# A helical minibinder on African swine fever virus DNA polymerase X

The surface this binder covers on the repair DNA polymerase X of African swine fever virus has two parts: a helical ridge with a hydrophobic centre and a basic rim, and a neighbouring patch of β-strands. The 76-residue binder lays helix 1 along the ridge and reaches the strands with the end of helix 2 and the loop after it.

Target sequence: MLTLIQGKKIVNDLRSRLAFEYNGQLIKILSKNIIAVGSLRREEKMLNDVDLLIIVPEKKLLKHVLPNIRIKDFSFSVKVCGERKCVLFIEWKKNTYQLDLFTALAEEKPYAVLHFTGPVSYLIRIRAALKKKNYKLNQYGLFKNQTLVPLKITTEKELIKELGFTYRIPKKRL

Starting binder sequence: VNLRNEDEIFDVMVDLYIEIEKGKVRTPEFYRKVREWLRVAELLIQAQRSSASLRELERLFDELMRTFRQIERLQQ

Structure prediction before any mutation:
């Protein structure tokens, strides 16, 4: 359990320190590809953990980023790790906190940001409205008849508006 | 349907939410159970994402299944 202020400070400290090993080289994860999601992005006053979405620029890197994650000058242990989710315990200012890492490809980014920001109740309303129109929305994209529907959007805000919904800031999503 | 899988839990949540929006086709007890199920489903998704203990995951899954069977009986 941590406060919103503590969560923001942890993320700020992490932004320059995330990297992964690939072919014997340490590759930095750029700050622009690290997005706070979950209850932190919704600005809840108390957090159970810190949730980060990492944008992976190339599909070939997807299986390497989280399994080979490195955090410069942090003590941490891995609880569970796969290519799309990794749960860590990190040491920060002599306390242990849970850090949840998720990945998405660049083309998935607006869909993944929406999905991992939640809350679940907000996602269900959007997905239900779309299902009544024979669309399926998930963290990977928008689908009709199991076929990806290409949208000319780059941001979560553009996605929400293109889907026909009023944009609400994460703090006000219900 | 595998209600241990997050994507499939979401699919059922969406279908049940659509039932709530219909509002007048079912009994008040049905809608109370659907809302209860949706709360448990959200808790299970959060527990899965945070890799909660096996005991907690099984407890939530058992509650989800029990509540789901109650919903099915109320649909008959």
């Amino acid at each position: 359990m941590l406060t919103l202020i503590q969560g923001k400070k942890i993320v700020n400290d992490l932004r320059s320190r995330l990297a992964f090993e690939y072919n014997g080289q340490l590759i930095k994860i750029l700050s622009k590809n690290i997005i706070a999601v979950g209850s932190l992005r919704r600005e809840e006053k108390m957090l159970n953990d810190v949730d980060l979405l990492i944008i992976v620029p190339e599909k070939k890197l997807l299986k390497h980023v989280l399994p080979n994650i490195r955090i410069k000058d942090f003590s941490f242990s891995v609880k569970v790790c796969g290519e799309r989710k990794c749960v860590l315990f990190i040491e920060w200012k002599k306390n242990t906190y849970q850090l949840d890492l998720f990945t998405a490809l660049a083309e998935e980014k607006p869909y993944a940001v929406l999905h991992f920001t939640g809350p679940v109740s907000y996602l269900i309303r959007i997905r239900a409205a779309l299902k009544k129109k024979n669309y399926k929305l998930n963290q990977y994209g928008l689908f009709k008849n199991q076929t990806l529907v290409p949208l000319k959007i780059t941001t979560e805000k553009e996605l929400i508006k293109e889907l026909g919904f009023t944009y609400r800031i994460p703090k006000k999503r219900l | 349907v595998n209600l241990r899988n997050e994507d499939e839990i979401f699919d059922v949540m969406v279908d049940l939410y659509i039932e709530i929006e219909k509002g007048k086709v079912r009994t008040p007890e049905f809608y109370r159970k659907v809302r209860e199920w949706l709360r448990v489903a959200e808790l299970l998704i959060q527990a899965q994402r945070s890799s909660a203990s096996l005991r907690e995951l099984e407890r939530l899954f058992d509650e989800l299944m029990r509540t789901f069977r109650q919903i099915e009986r109320l649909q008959q």

All structures and binding outcomes here are computed, not measured, and may be mistaken.

At the start, binder F10, M13, V14, Y17 and I18 form a stripe over target V120, L123, I124 and A128. Binder D11, D15 and E21 pair with target K136, K131 and K132, respectively, while binder R49 meets target H115 and F116. Each design is made from the best sequence so far, called the parent sequence, and compared with it.

## Helix 1 and the ridge

Design 1. Against the parent sequence, F10Y, I18E and L43Q are predicted to give a poorer binder. Y10 keeps the neighbours of F10, and position 43 stays off the target. E18 gains a salt bridge to target K131 but gives up the isoleucine's contact with A128 and K132. Binder D7 also gains salt bridges, so the added charge pairs may not repay the lost nonpolar contact.

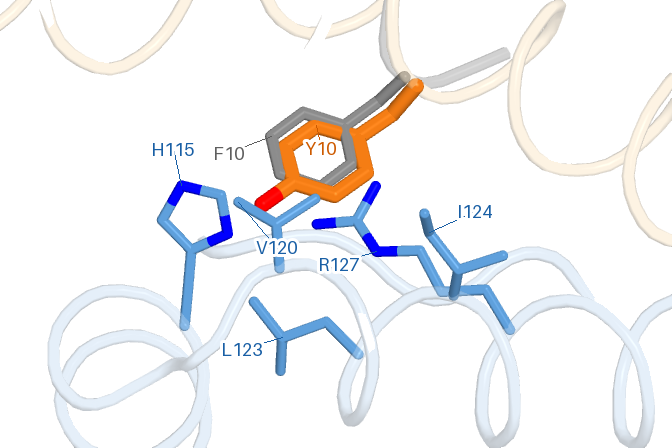
F10Y, with the old side chain gray, the new one orange, and target H115, V120, L123, I124 and R127 blue. Throughout, dashed lines are the polar contacts of just the one model drawn; the text follows the consensus of the predictions, so the two can differ.

Design 2. The predicted binding outcome for D7N, V14T and L38F is a gain. N7 hydrogen-bonds to target Q139, which the aspartate only grazes. T14, branched like valine, keeps the contacts with target R127, A128 and K131, and F38 has no steady partner on the target. The new hydrogen bond may contribute, though it is not tested alone. All three substitutions carry forward.

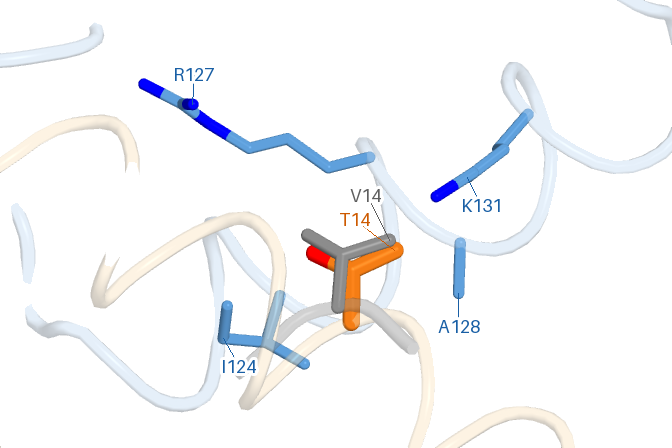
V14T beside target I124, R127, A128 and K131.

Design 3. For N7D, F10Y and I18E, the computed change in binding is a large decrease. D7 trades the bond to target Q139 for salt bridges with R127 and K136, and Y10 sits as F10 does. E18 now hardly reaches the target, and binder E21 loses its bridge to target K132. As in design 1, a plausible cost is the missing hydrophobic cover over target A128 and the adjacent lysine stems.

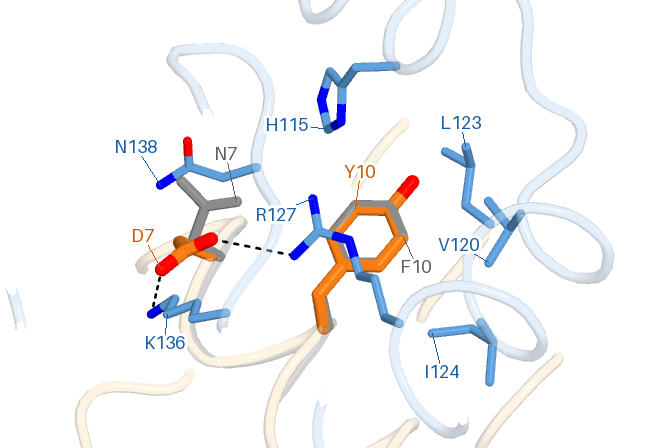
F10Y and N7D near target H115, V120, I124, R127 and K136.

Design 4. Relative to the parent sequence, T14V, Y31F and W37F are predicted to make a better binder. Replacing the threonine hydroxyl with a methyl adds contact with target I124. Positions 31 and 37 have no steady target contact before or after, so any effect from them may come through the binder's own fold. This design becomes the parent sequence.

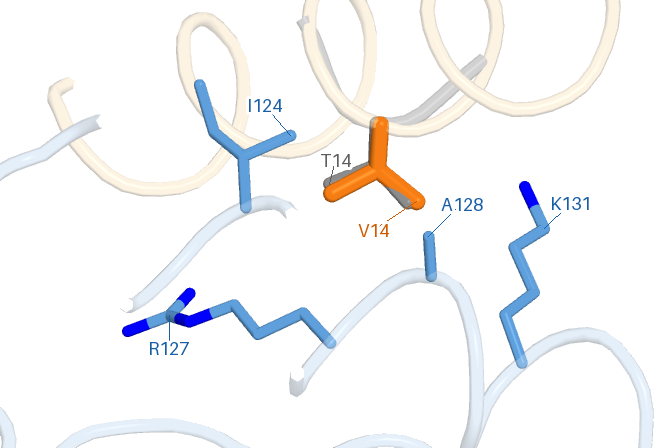
T14V beside target I124, R127, A128 and K131.

Design 5. The modelled binding outcome for E6Q, Y17I and E42W is a large loss. Q6 keeps the hydrogen bond to target H115, and W42 adds target S121 to its contact with V120. However, the Y17 ring spans target I124, R125 and A128, whereas isoleucine reaches only I124. Binder Q48 and R49 also lose hydrogen bonds, perhaps because the bulky tryptophan nudges helix 2.

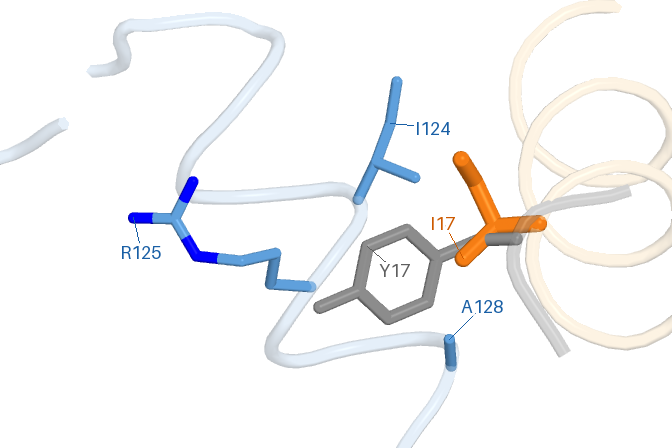
Y17I next to target I124, R125 and A128.

## The strand patch and its link to the ridge

Design 6. With F38M, R49G, S51Y and A52Q, predicted binding decreases sharply. In the parent sequence, R49 lies against target F102 and F116 and hydrogen-bonds to H115, none of which glycine can do. Y51 loses the serine's contacts with target K79, V80 and K85, and M38 stays clear of the target. Q52 finds a hydrogen bond to target N48, but the whole binder shifts and helix 1 sheds contacts, suggesting that this corner helps position it.

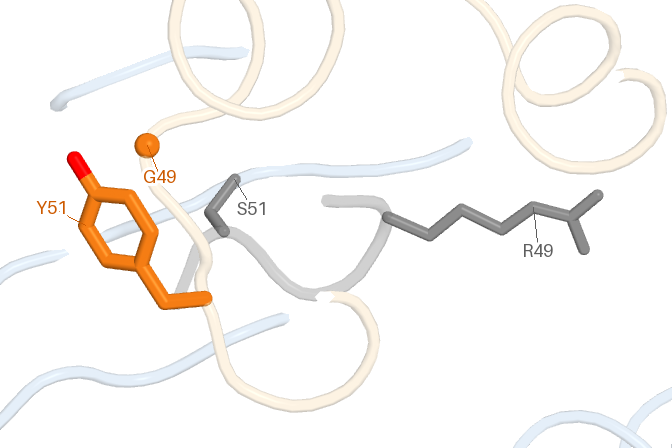
R49G and S51Y, with the old binder superimposed on the new pose and no target residue near enough to draw.

Design 7. Against the parent sequence, N7R, V14H and S50W are expected to leave a far poorer binder. No reliable placement emerges, so there are no new contacts to explain the result. Chemistry offers guesses: R7 brings positive charge toward target R127, H14 may crowd the space over target A128, and W50 adds bulk where the serine makes a backbone hydrogen bond with target Q98.

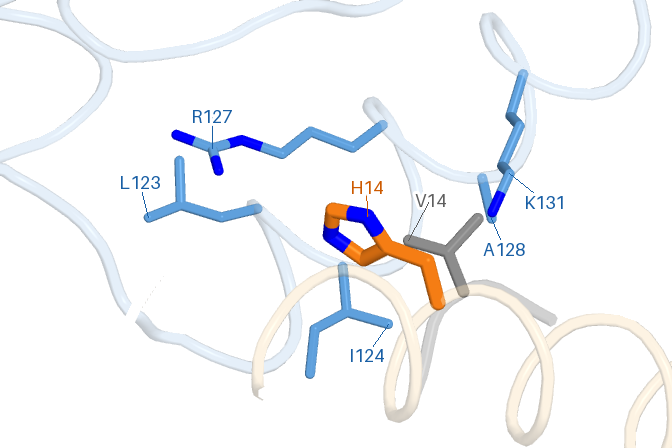
V14H with target L123, I124, R127, A128 and K131.

Design 8. The predicted binding outcome for N7D, F38L and S51G is a wash, and the parent sequence stays. D7 exchanges hydrogen bonds to target R127 and Q139 for a salt bridge with K136, while either residue at 38 only brushes target I124. G51 keeps the backbone bond with target K79 but drops V80 and K85, so the serine side chain appears dispensable.

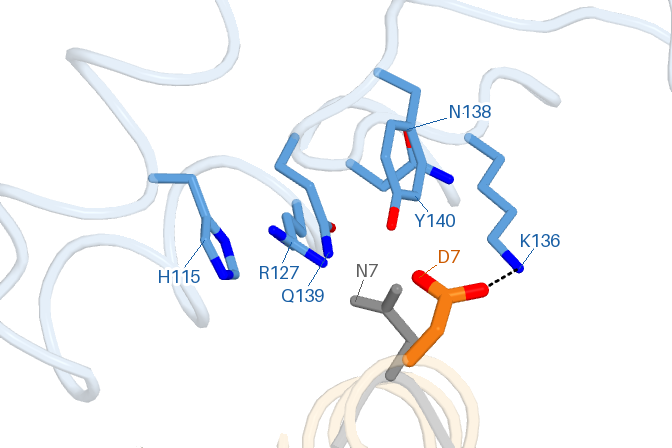
N7D among target H115, R127, K136, N138, Q139 and Y140.

Design 9. For Y17F, Q46R, Q48N and E72L, the computed change in binding is a large decrease. F17 retains the tyrosine's contacts, R46 scarcely meets the target, and L72 makes no steady contact. Binder N48 settles against target V80, K85 and V87, but binder R49 loses target F102 and its bond to H115, and binder M13 loses target V120. The rearranged end of helix 2 may be responsible, though the missing tyrosine hydroxyl could also matter.

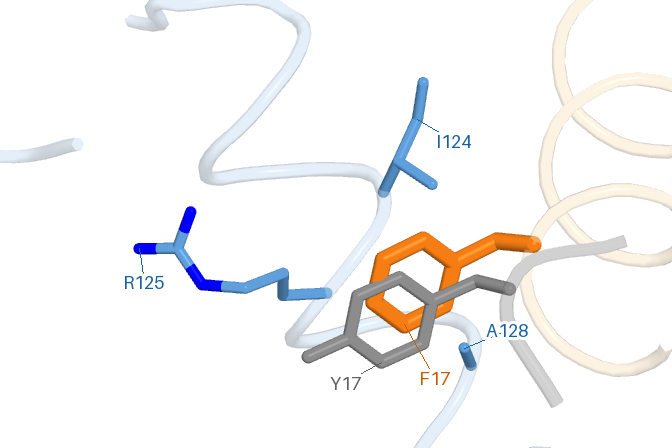
Y17F next to target I124, R125 and A128.

Design 10. Compared with the parent sequence, D11E, I18W, F38M and R49Y are predicted to give a much weaker binder. E11 bridges to target K131 as well as K136, W18 covers A128 and K132, and M38 loses a faint touch on I124. Y49 still meets target F102 and F116 but lacks the bond to H115. Binder E21 loses its salt bridge and S50 and S51 their backbone bonds, so the large rings may be displacing their neighbours.

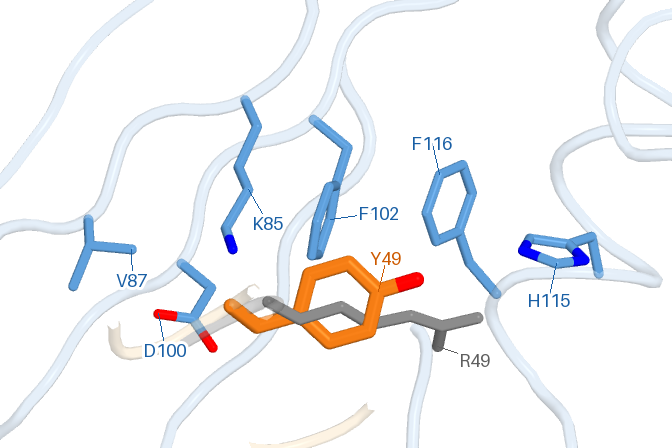
R49Y among target K85, V87, D100, F102, H115 and F116.

## Around target H115, I124 and R127

Design 11. The modelled binding outcome for F10Q, Y17M and S50D is a large loss. F10 nestles among target H115, V120, L123, I124 and R127, whereas glutamine offers only a hydrogen bond to R127. M17 keeps the tyrosine's neighbours, and D50 leaves target Q98 for K79. The binder shifts and its E6 and D11 lose their original partners, as might be expected if the ring at 10 anchors helix 1.

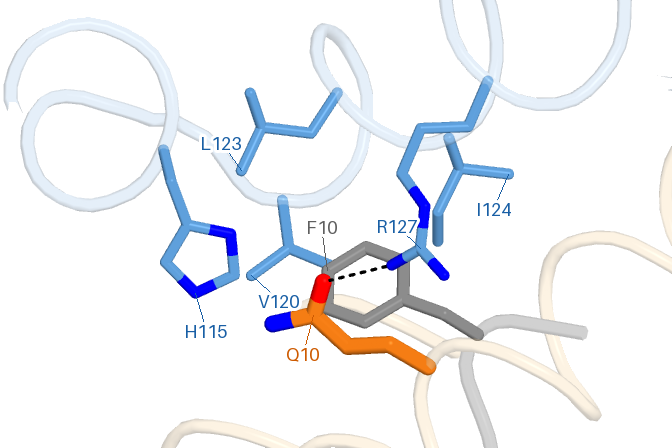
F10Q facing target H115, V120, L123, I124 and R127.

Design 12. With N7D, F10Y, Q46K and S51G, predicted binding is essentially unchanged, and nothing carries forward. D7 bridges to target R127 and K136, Y10 keeps the ring's contacts, and K46 stays off the target. G51 holds its backbone bond with target K79, although binder S50 loses the one with target Q98. Tolerance of N7D and F10Y here points toward I18E as the liability in designs 1 and 3, though the backgrounds differ.

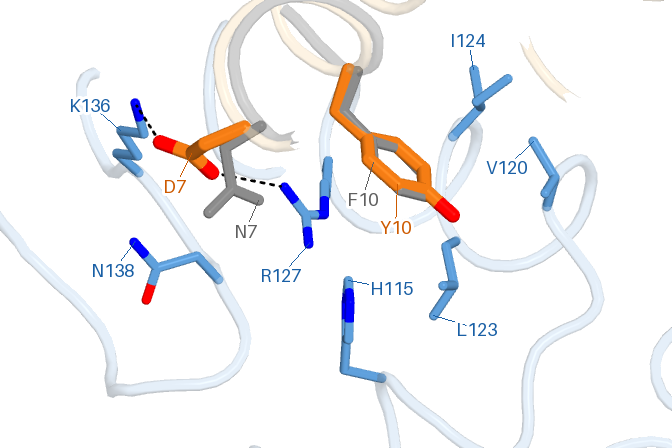
F10Y and N7D near target H115, L123, I124, R127 and K136.

Design 13. Against the parent sequence, E6H, N7E, V14I and S51D are predicted to leave a far poorer binder. H6 loses the bond to target H115, E7 bridges to R127 but leaves Q139, and I14 keeps the valine's partners. D51 rests against target V80 and V87 without the serine's hydrogen bonds. Binder F10, D11 and R49 also lose contacts, so despite new bonds from binder S50, the cost looks widely spread.

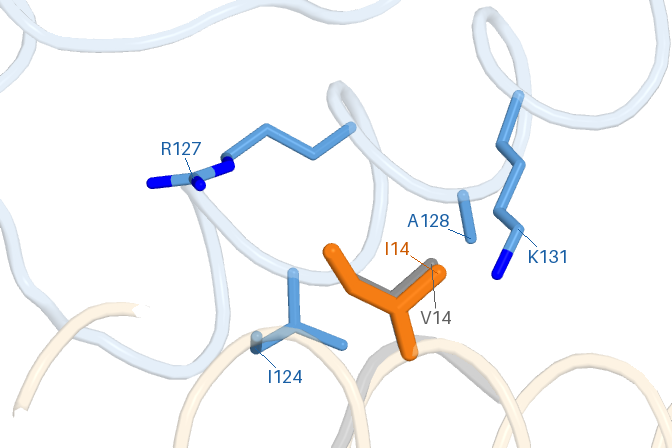
V14I beside target I124, R127, A128 and K131.

Design 14. The predicted binding outcome for V14T, F37W, L43K and S51G is a gain. T14 gives up target I124, and the larger ring of W37 takes it on. Binder F38 now lies against target S121 and R125, and binder E42 hydrogen-bonds to the backbone of target V120. Neither K43 nor G51 steadily contacts the target, and binder S50 loses its backbone bond with target Q98. Closer engagement of helix 2 with the ridge plausibly outweighs these losses. All four substitutions enter the parent sequence.

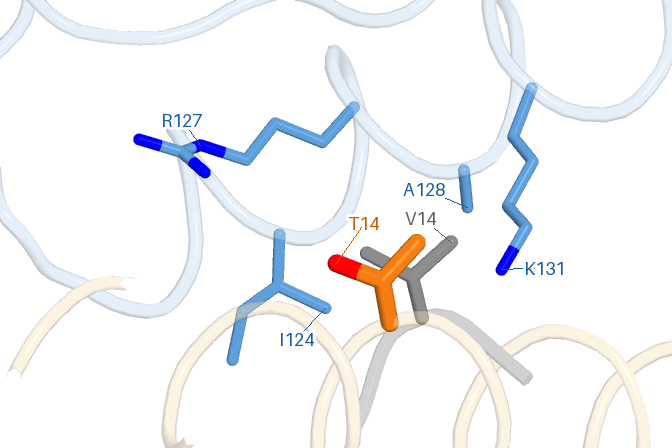
V14T alongside target I124, R127, A128 and K131.

Design 15. For E6G, Q48D and R49Q, the computed change in binding is negligible, so the parent sequence stays. Both G6 and Q49 lack their predecessors' hydrogen bonds to target H115. D48 preserves the backbone bond with target K85, and Q49 keeps F102 while losing F116. Binder S50 gains a bond to target D100. In this background, at least, bonding to H115 appears optional.

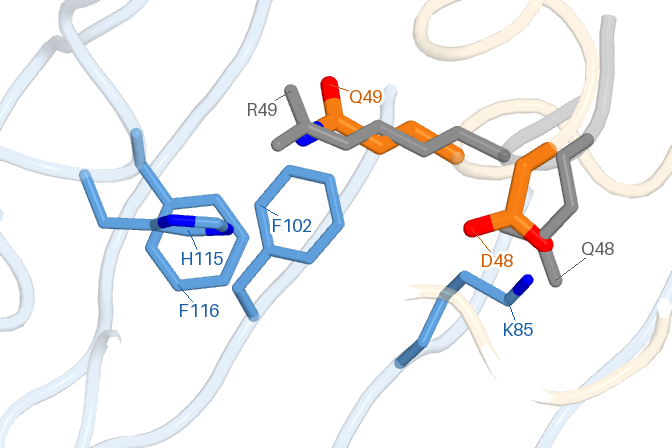
R49Q and Q48D near target K85, F102, H115 and F116.

Design 16. Relative to the parent sequence, F10W, M13L and E58M are predicted to leave binding about the same, and they are not kept. W10 meets the same target residues as phenylalanine, suggesting room for a larger ring. L13 keeps target I124 but not V120, M58 stays off the target, and binder N7 loses its bond to target Q139.

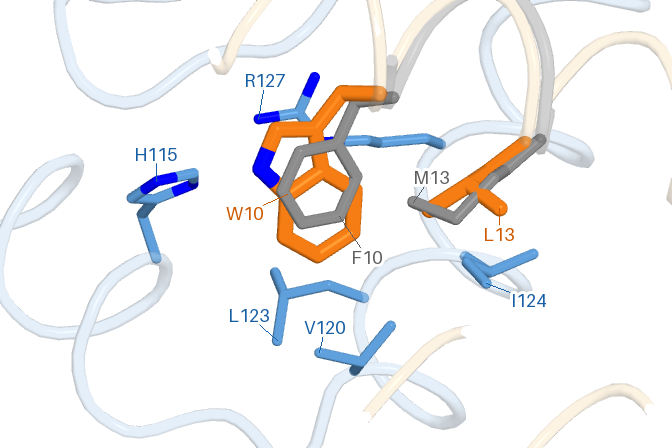
F10W and M13L facing target H115, V120, L123, I124 and R127.

Design 17. The modelled binding outcome for T14V, W37F and Q46K is a loss. V14 regains target I124, but F37 cannot reach it, and binder F38 comes away from target S121, I124 and R125. K46 only skims the target, and new hydrogen bonds from binder S50 apparently do not compensate. T14V and W37F also belong to the predicted gain in design 4, so their effect may depend on context, or the accompanying substitutions may decide both results.

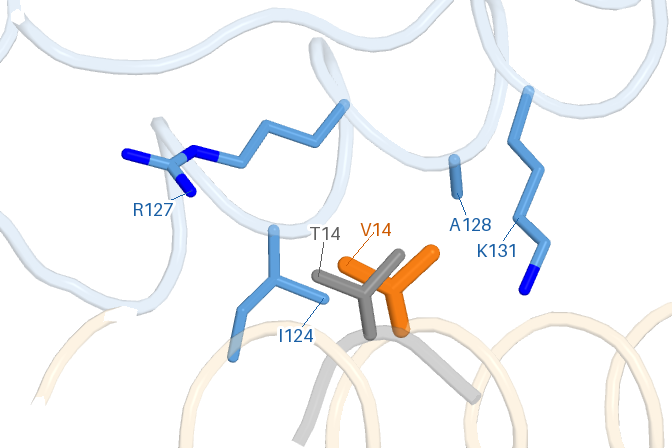
T14V alongside target I124, R127, A128 and K131.

## The whole interface

Design 14 is the best overall. It is predicted to bind far better than the start, with a confidently modelled interface, and its net substitutions are D7N, V14T, Y31F, L38F, L43K and S51G.

Final binder sequence: VNLRNENEIFDVMTDLYIEIEKGKVRTPEFFRKVREWFRVAEKLIQAQRSGASLRELERLFDELMRTFRQIERLQQ

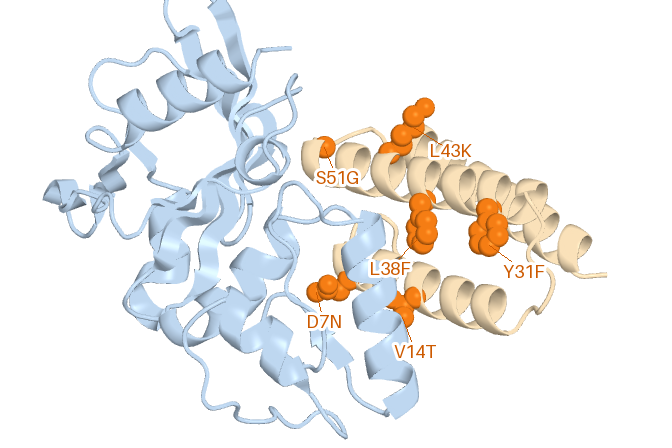
The final complex, with the target pale blue, the binder pale orange, and side chains that differ from the start as orange spheres.

Because substitutions always come in groups, the preferences at individual positions are inferences. The predictions favor broad hydrophobic cover of the target ridge from V120 to A128. On binder helix 1, that means an aromatic ring at 10, methionine or leucine at 13, a small branched residue at 14, tyrosine at 17 and isoleucine at 18. On helix 2, W37 and F38 together extend the cover around target I124.

At the rim, the favored designs keep acidic residues at binder 11, 15 and 21 opposite the target's lysines, with asparagine or aspartate at 7. Near the strands, they keep a backbone bond between binder 48 and target K85, and a long polar side chain at 49, arginine or glutamine, against target F102. Position 51 stays small, as serine or glycine.

The predictions disfavor designs that put glutamine at 10, glutamate or tryptophan at 18, or glycine or tyrosine at 49, as well as those that replace Y17 or add bulk or negative charge at 50 and 51. An extra salt bridge is not expected to make up for uncovering the hydrophobic ridge.